The target is a response regulator transcription factor from an Anaerolineae bacterium; the sequence shown may be one domain of it.

Target sequence: MSKVRVILADNESQVRQALHILLDHEMNMLVVGEASDAESLVEQTQISLPDLVLLDWELPGLSPTDPLSTLRSTCPNLQVIALSDWPGGQRQAIKAGANAFVSKVDSPERLLNALHAMDTKIKNS

Starting binder, a 68-residue minibinder: EKELKAELEKILKILEENGGEDSDPFVDDLHELYEQYPSDEEYVEALSNNSWVAKLLVAIAERRAEEQ

Structure prediction before any mutation:
């Protein structure tokens, strides 16, 4: 099985750097693009056709009502882990179509668990 | 706050103990990230402003140590 192909979408470079290190060293996943705003995320998704996006739910330019439709018009099976430092956002993110939600104020182990579950899901599909 | 400072000290200790020549790609990546800051104090301040990043880096380091 080939590696899961991931875009990192967060407006803070330090967050993207830490996530890149996490994926390189703790996960069998490949970072194929990075984005700091919604317009760049759409462009990167079209270029690289990723399996998974780690998506800051507060990413500048995301549609407040239909944030994932443009991405999924290009990549219908795209998996999305929503990341947010707003702890109450999980229900909204899942309702909007995110496949998982991880709070940035929780333990890093929650992100690792979500990544492992996603790796299994994508490789079994 | 105090938990975060302890976590940052772990990162700085890893950088100190493995400074210079080695082949561990994780330590190399930490050095590259650290080199963006002109001092330990500025590094600590930057990571204190993004505690999730600090916690992620510490978690990675701890998992690698457990694999030894």
């Amino acid at each position: 099985m080939s590696k899961v192909r991931v875009i990192l979408a967060d407006n803070e470079s330090q967050v993207r750097q830490a996530l890149h290190i996490l994926l390189d060293h703790e996960m069998n996943m490949l970072v194929v693009g990075e984005a700091s705003d919604a317009e760049s995320l759409v462009e990167q998704t079209q270029i690289s056709l990723p399996d998974l996006v780690l998506l800051d739910w507060e990413l500048p330019g995301l549609s407040p009502t239909d944030p994932l439709s443009t991405l999924r018009s290009t990549c219908p099976n795209l998996q999305v882990i929503a990341l947010s430092d707003w702890p109450g956002g999980q229900r909204q993110a899942i309702k909007a179509g995110a496949n998982a939600f991880v709070s940035k104020v929780d333990s890093p182990e929650r992100l690792l668990n979500a990544l492992h579950a996603m790796d299994t899901k994508i490789k079994n599909s | 706050e105090k938990e975060l400072k302890a976590e940052l000290e772990k990162i700085l200790k890893i950088l100190e103990e493995n400074g210079g020549e080695d082949s561990d790609p994780f330590v190399d990546d930490l050095h590259e990230l650290y080199e963006q800051y002109p001092s330990d104090e500025e590094y600590v301040e930057a990571l204190s402003n993004n505690s999730w990043v600090a916690k992620l880096l510490v978690a990675i380091a701890e998992r690698r140590a457990e694999e030894q």

Every structure and every binding outcome below comes from a structure prediction model; none was measured in the laboratory.

## Mutant 1: Y37W

Each mutant is built on the running best, which for now is the starting binder. Y37 sits in a binder loop, where it hydrogen-bonds to the target's Q14. The mutation Y37W swaps one large aromatic side chain for another.

The modelled interface is essentially unchanged, so the starting binder remains the running best. W37 now lies against Q14, with the hydrogen bond gone. Elsewhere, the binder's R64 gains a salt bridge with the target's E26, while K55, I60 and R63 each lose a contact. Gains and losses probably offset each other.

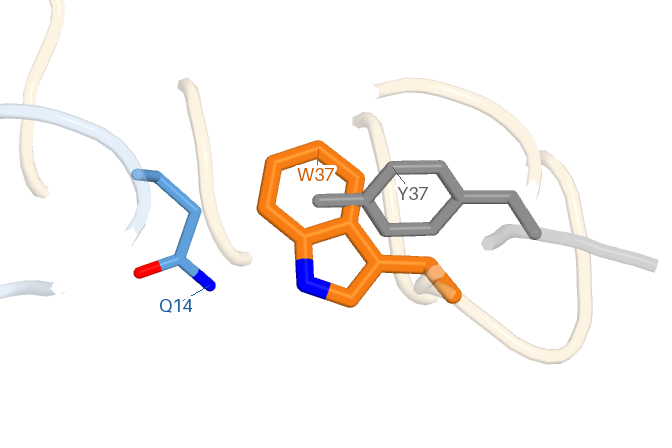
Close-up of Y37W with the old side chain in gray, the new one in orange and the target's Q14 in blue. Only one of the repeated predictions is pictured each time, with dashes for its possible hydrogen bonds; a bond that most other predictions lack is treated as absent in the text.

## Mutant 2: P25Q

P25, in the binder's helix 2, only grazes the target's H25. The mutation P25Q puts a longer, polar, uncharged side chain there.

By the model, this mutant is about as likely to bind as its parent, and the running best does not change. Q25 has no lasting contact with the target. Its neighbor F26 leaves the target's I21 and H25 for Q14, D29 lets go of I21, and L15 from helix 1 takes up a place against I21. One greasy contact with I21 seems to replace another, which may be why little changes.

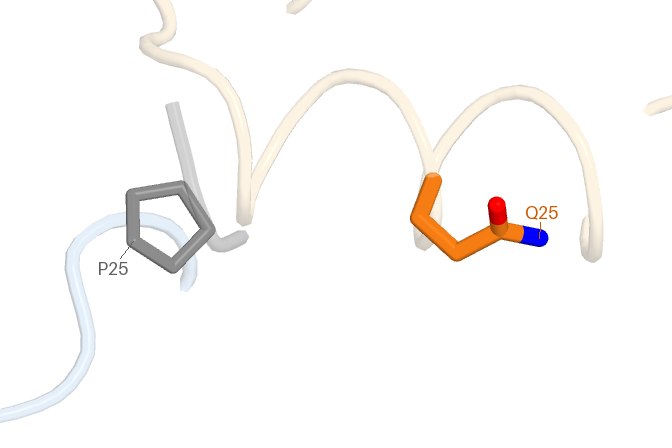
Close-up of P25Q, with the old binder laid onto the new pose and no target residue near enough to be drawn.

## Mutant 3: V53A and I60T

Two mutations in the binder's helix 4 arrive together. V53 rests against the target's Q14 and V15, and V53A trims it to a small methyl group. I60 nestles among I21, L22 and E26, and I60T makes that side chain more polar.

The modelled interface improves, and this double mutant becomes the running best. A53 still touches Q14 and V15, whereas T60 makes only light contact with I21, L22, H25 and E26. The binder's L47 now reaches Q14, and L56 reaches L19. A smaller residue at 53 may allow a closer fit, but with two mutations made at once, neither can be given the credit.

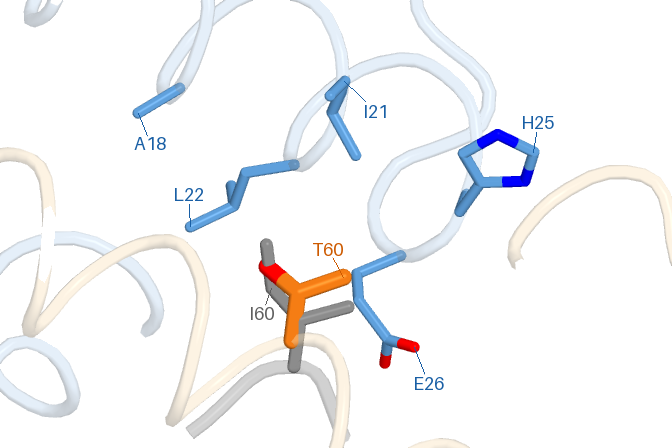
Close-up of I60T beside the target's A18, I21, L22, H25 and E26.

## Mutant 4: Y37K and T60S

In the running best, Y37 has only a faint contact with Q14, and T60 touches I21, L22, H25 and E26 lightly. Y37K brings in a positive charge; T60S keeps the hydroxyl and removes a methyl group.

No real difference is computed, and the running best stays in place. K37 finds no stable partner on the target, while S60 settles against L22. Contact with I21 passes from F26 and D29 to I11 and I14 of helix 1. Both mutated positions had weak contacts to begin with, which may explain the small effect of the pair.

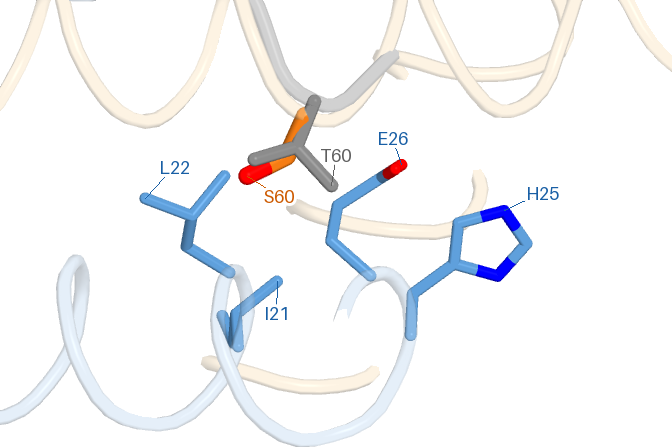
Close-up of T60S beside the target's I21, L22, H25 and E26.

## Mutant 5: P25K

Position 25 comes up again, now in the background carrying A53 and T60. P25 still does little more than graze H25. P25K replaces it with a long, positively charged side chain.

This time the modelled interaction gets stronger, and P25K is carried forward in the new running best. K25 itself holds no steady contact with the target. What changes is nearby: I11, I14 and L15 of helix 1 all lie against I21, while F26 and D29 withdraw from it. The contacts do not show how the lysine would bring this about. Nor is the comparison with P25Q a clean one, because the backgrounds differ.

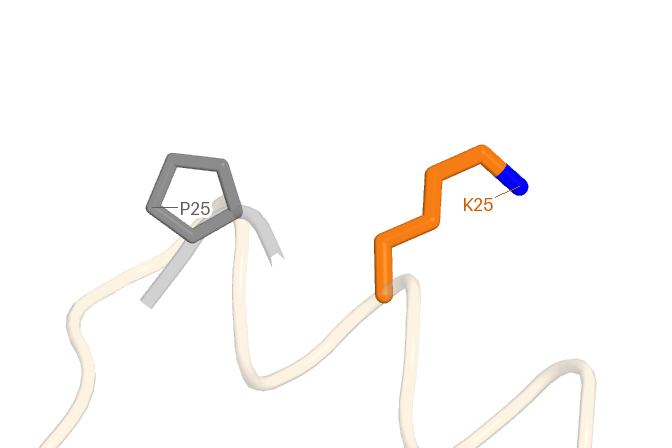
Close-up of P25K, with the old binder laid onto the new pose and no target residue near enough to be drawn.

## Mutant 6: L56Y

L56 lies in the middle of helix 4, against the target's A18 and L19, two nonpolar residues. L56Y introduces a bulkier side chain with a polar hydroxyl.

The modelled interface deteriorates severely, and the running best is kept. The model no longer finds a dependable way to dock the two proteins, so there are no new contacts to interpret. Tyrosine is probably too large, too polar or both for a spot that held leucine.

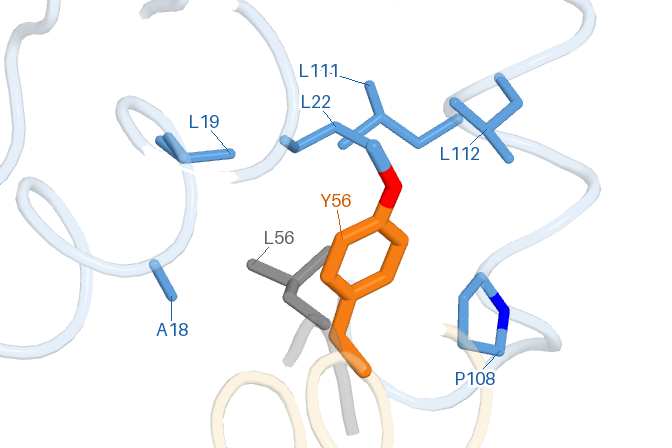
Close-up of L56Y near the target's A18, L19, L22, P108, L111 and L112.

## Mutant 7: D22L and L56Y

L56Y returns with a partner. D22, in helix 2, has slight contact with the target's S13 and Q17, and D22L exchanges its negative charge for a greasy side chain. L56 is still against A18 and L19.

The pair is computed to be highly unfavorable, and the running best is unchanged. Again the predicted docking is unreliable. Since L56Y alone produced the same collapse, this result says little about D22L.

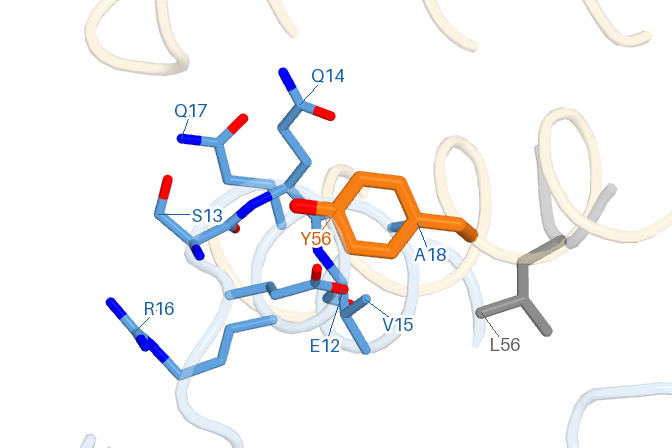
Close-up of L56Y, with the mutant laid onto the earlier design's pose, near target residues including Q14, V15, Q17 and A18.

## Mutant 8: T60I

T60 currently sits against the target's L22. T60I restores the isoleucine of the starting binder, but in a background that now has A53 and K25.

The model sees hardly any difference, and T60 stays in the running best. I60 regains I21, L22 and E26, and L56 adds P108, while R63 loses its packing against E26. More greasy contact at position 60 does not translate into a better prediction. This also makes it less likely that I60T alone drove the earlier gain, though V53A has not been tested by itself.

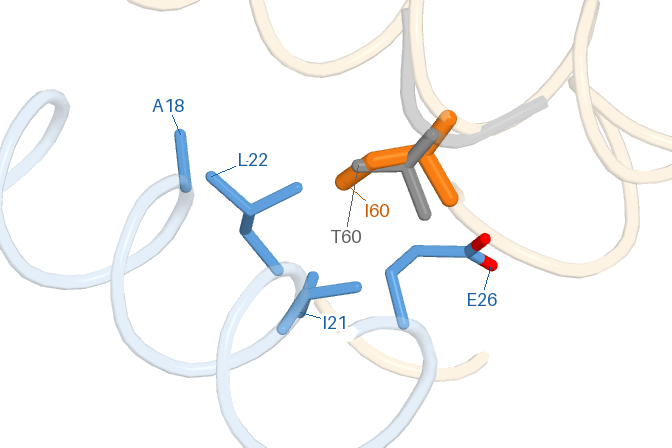
Close-up of T60I beside the target's A18, I21, L22 and E26.

## Mutant 9: L47Q

L47 is in the short helix 3 and has no lasting contact with the target in the running best. L47Q replaces a greasy side chain with a polar one of similar size.

By the model, this mutant is far less likely to bind, and it is set aside. No trustworthy docked arrangement emerges. Target contacts cannot explain so large a loss. One possibility is that L47 helps hold the binder's own helices together, a role that would suit leucine much better than glutamine.

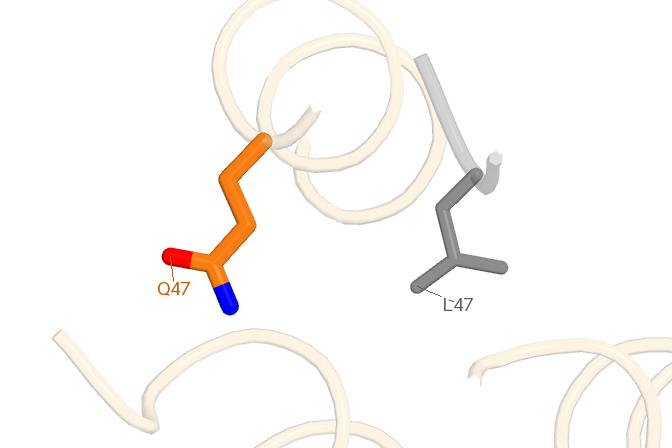
Close-up of L47Q, with the mutant laid onto the earlier design's pose and no target residue near enough to be drawn.

## Mutant 10: T60L

Position 60 is tried once more, with T60 still against L22. T60L offers a larger, fully nonpolar side chain.

Once again the modelled interface holds level, and the running best is retained. L60 touches I21 and E26 in place of L22, and L56 picks up P108. Position 60 appears to lie where a polar or a greasy side chain can be accommodated.

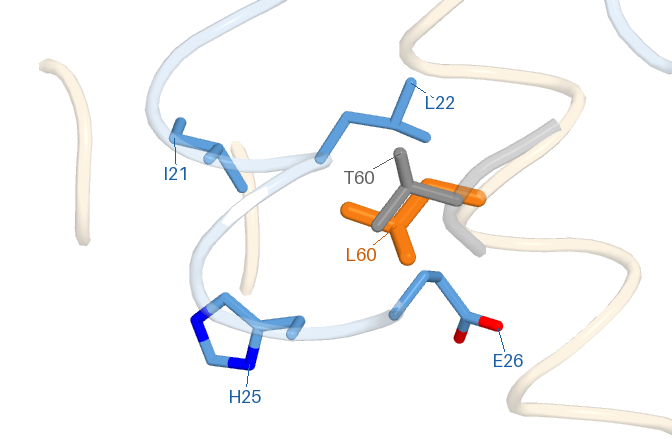
Close-up of T60L beside the target's I21, L22, H25 and E26.

## Mutant 11: L15I and K55L

L15, in helix 1, rests against the target's I21. K55, in helix 4, lightly touches V105 and P108. L15I moves the branch point of a greasy side chain, and K55L removes a positive charge.

The modelled interaction becomes much weaker, and neither mutation is kept. The docking prediction loses its confidence altogether. Either change, or the combination, could be responsible; no single mutant separates them.

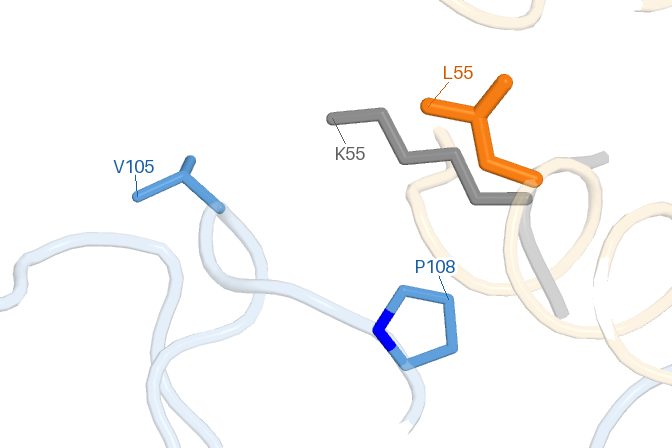
Close-up of K55L beside the target's V105 and P108.

## Mutant 12: D29A and L56Y

D29, in helix 2, has no stable target contact in the running best, and D29A removes its charge. L56Y is the second mutation, again replacing the leucine against A18 and L19.

A drastic loss is computed, and the running best stands. No reliable docked structure results. L56Y is enough to account for this, so the effect of D29A remains unknown.

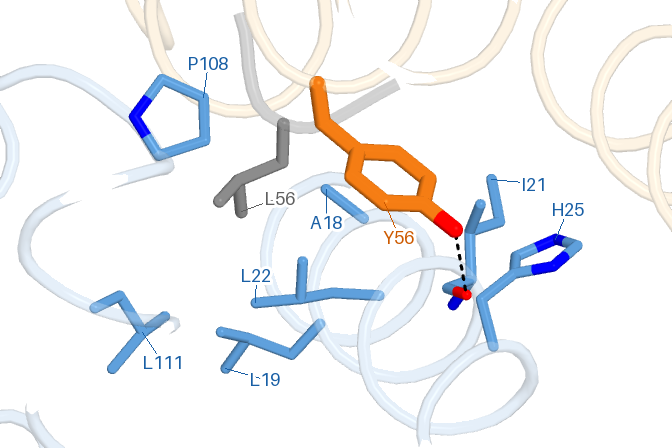
Close-up of L56Y near target residues including A18, L19, I21, L22 and P108.

## Mutant 13: W52A

W52, at the start of helix 4, covers the target's V15, L83, K104 and L111. W52A cuts this broad aromatic side chain back to a methyl group.

The modelled interface deteriorates, and W52 is retained. A52 reaches only K104. K55 gains a hydrogen bond to the backbone of V105, but I14 drops its contact with I21. The likely cause is the lost aromatic surface, which alanine is too small to replace.

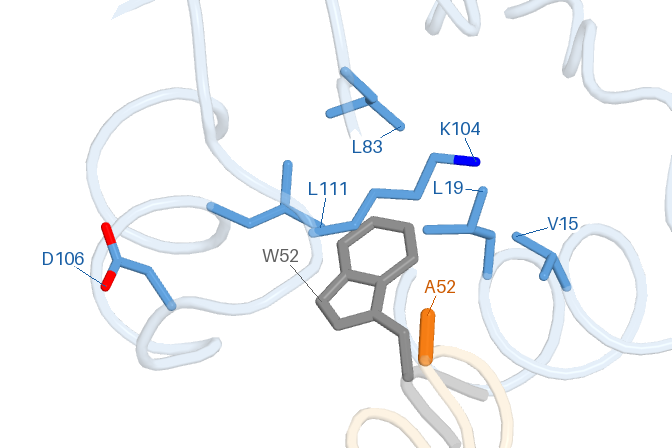
Close-up of W52A beside the target's V15, L19, L83, K104, D106 and L111.

## Mutant 14: L56Y and R63K

R63, in helix 4, lies along E26 and L112 and forms a salt bridge with E26. R63K keeps the positive charge in a different shape. It comes with L56Y, at the leucine that touches A18 and L19.

The combination is computed to be strongly unfavorable, leaving the running best as it was. The model cannot place the binder with confidence. As L56Y fails on its own, R63K cannot be judged here.

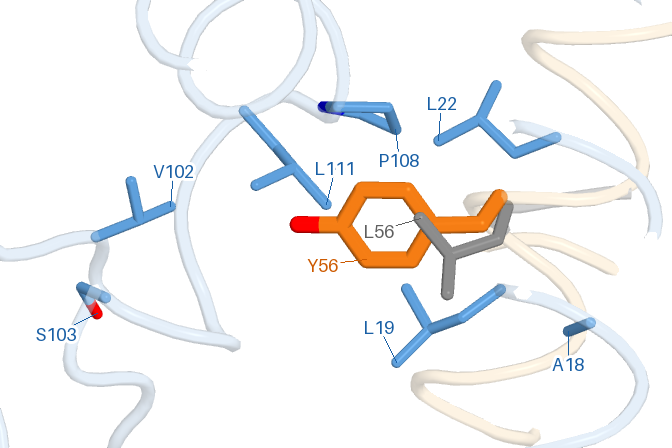
Close-up of L56Y near target residues including A18, L19, L22, P108 and L111.

## Mutant 15: N50Y and A59Y

N50, in helix 3, has no steady contact with the target. A59, in helix 4, sits against P108. Both become tyrosine.

This pair is computed to be favorable, and it becomes the running best. Y50 still makes no lasting contact, but Y59 spreads over L22, P108, E109 and L112. L56 also gains P108, while I14 loses I21. The larger aromatic surface at 59 is a plausible source of the gain, although N50Y was never tested separately.

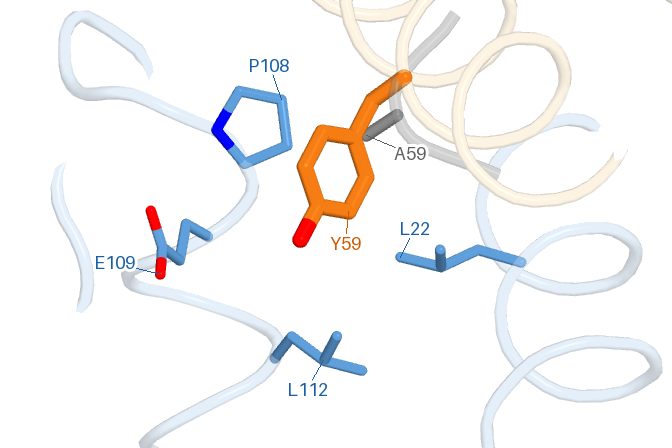
Close-up of A59Y beside the target's L22, P108, E109 and L112.

## Mutant 16: W52T

W52 still covers V15, L83, K104 and L111, and its side chain now hydrogen-bonds to the backbone of K104. W52T replaces it with a small, polar residue.

By the model, binding becomes far less likely, and the tryptophan stays. T52 touches V15 and K104 but loses L83, L111 and the hydrogen bond. S23 also loses its hydrogen bond to Q17, and T60 its contact with L22. As with alanine, threonine probably offers too little surface.

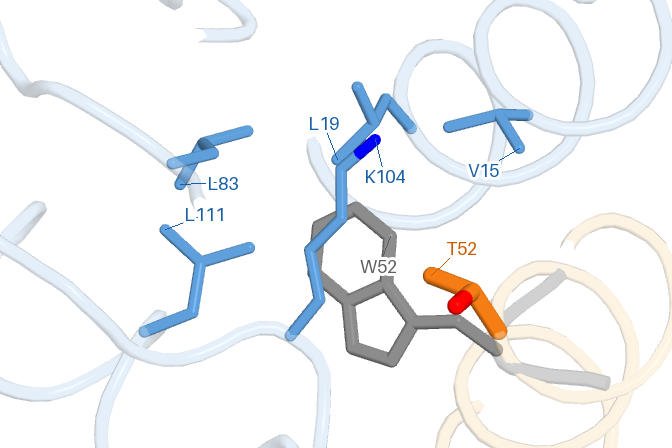
Close-up of W52T beside the target's V15, L19, L83, K104 and L111.

## Mutant 17: D22L

D22 has only slight contact with the target's S13. D22L now appears without L56Y, so its own effect can be seen.

The modelled interaction gets stronger, and D22L joins the running best. L22 has no stable target contact. Elsewhere, K55 hydrogen-bonds to the backbone of V105 and E67 hydrogen-bonds to H25, while R63 loses L112. These shifts accompany the gain, but they do not explain how leucine at 22 causes it.

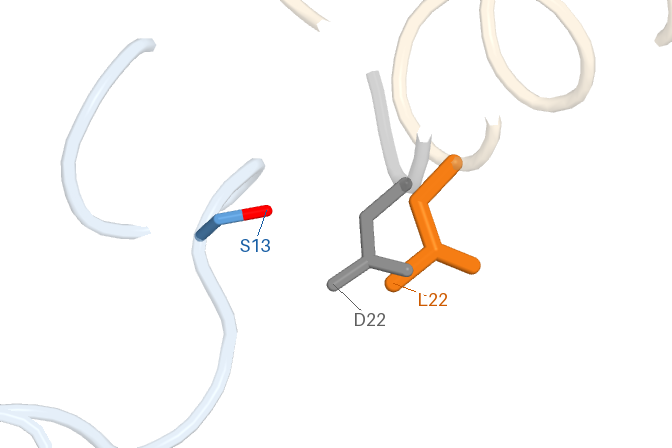
Close-up of D22L beside the target's S13.

## The overall best

The last mutant is the overall best. It carries D22L, P25K, N50Y, V53A, A59Y and I60T, and its modelled interface is far better than that of the starting binder.

Final binder sequence: EKELKAELEKILKILEENGGELSDKFVDDLHELYEQYPSDEEYVEALSNYSWAAKLLVYTAERRAEEQ

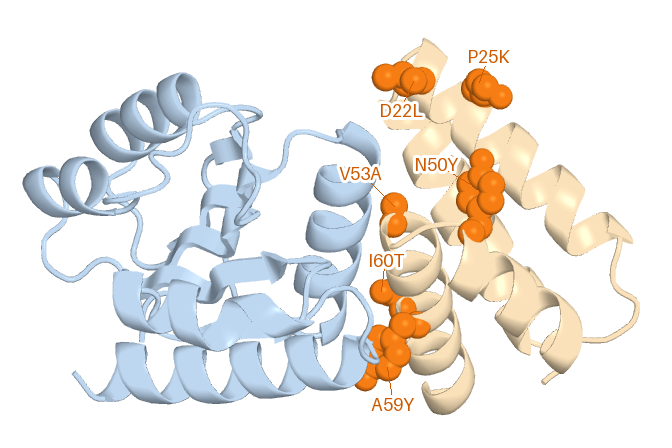
The whole final complex, with the target in pale blue, the binder in pale orange and the side chains that differ from the start as orange spheres.

## What this target wants from a binder

The predictions favor a binder whose helix 4 carries most of the interface. At its start, position 52 needs a large aromatic side chain to cover V15, L83 and K104 of the target. Alanine and threonine were both computed to be worse. At position 56, a leucine suits the nonpolar surface of A18 and L19, and tyrosine failed every time, alone or in company.

Position 59 appears to favor a broad aromatic side chain that can reach L22, P108, E109 and L112, with the caution that A59Y came together with N50Y. Alanine at 53 is compatible with the best prediction, but its own contribution is unproven. Position 60 is forgiving: threonine, isoleucine and leucine score alike in the model, and so did serine when paired with Y37K. Position 37 also tolerated the changes tried.

From helix 1, I11 and I14 supply greasy contacts to I21. Near the end of helix 4, R63 places a positive charge by the target's acidic E26, a sensible match, though no mutant tests it in isolation.

Residues that barely meet the target can still matter. K25 and L22 each improved the prediction without a lasting contact of their own, and L47Q was ruinous although L47 had none either. So the predictions favor keeping L47, keeping the tryptophan at 52 and the leucine at 56, and avoiding L15I and K55L as a pair until each has been examined alone.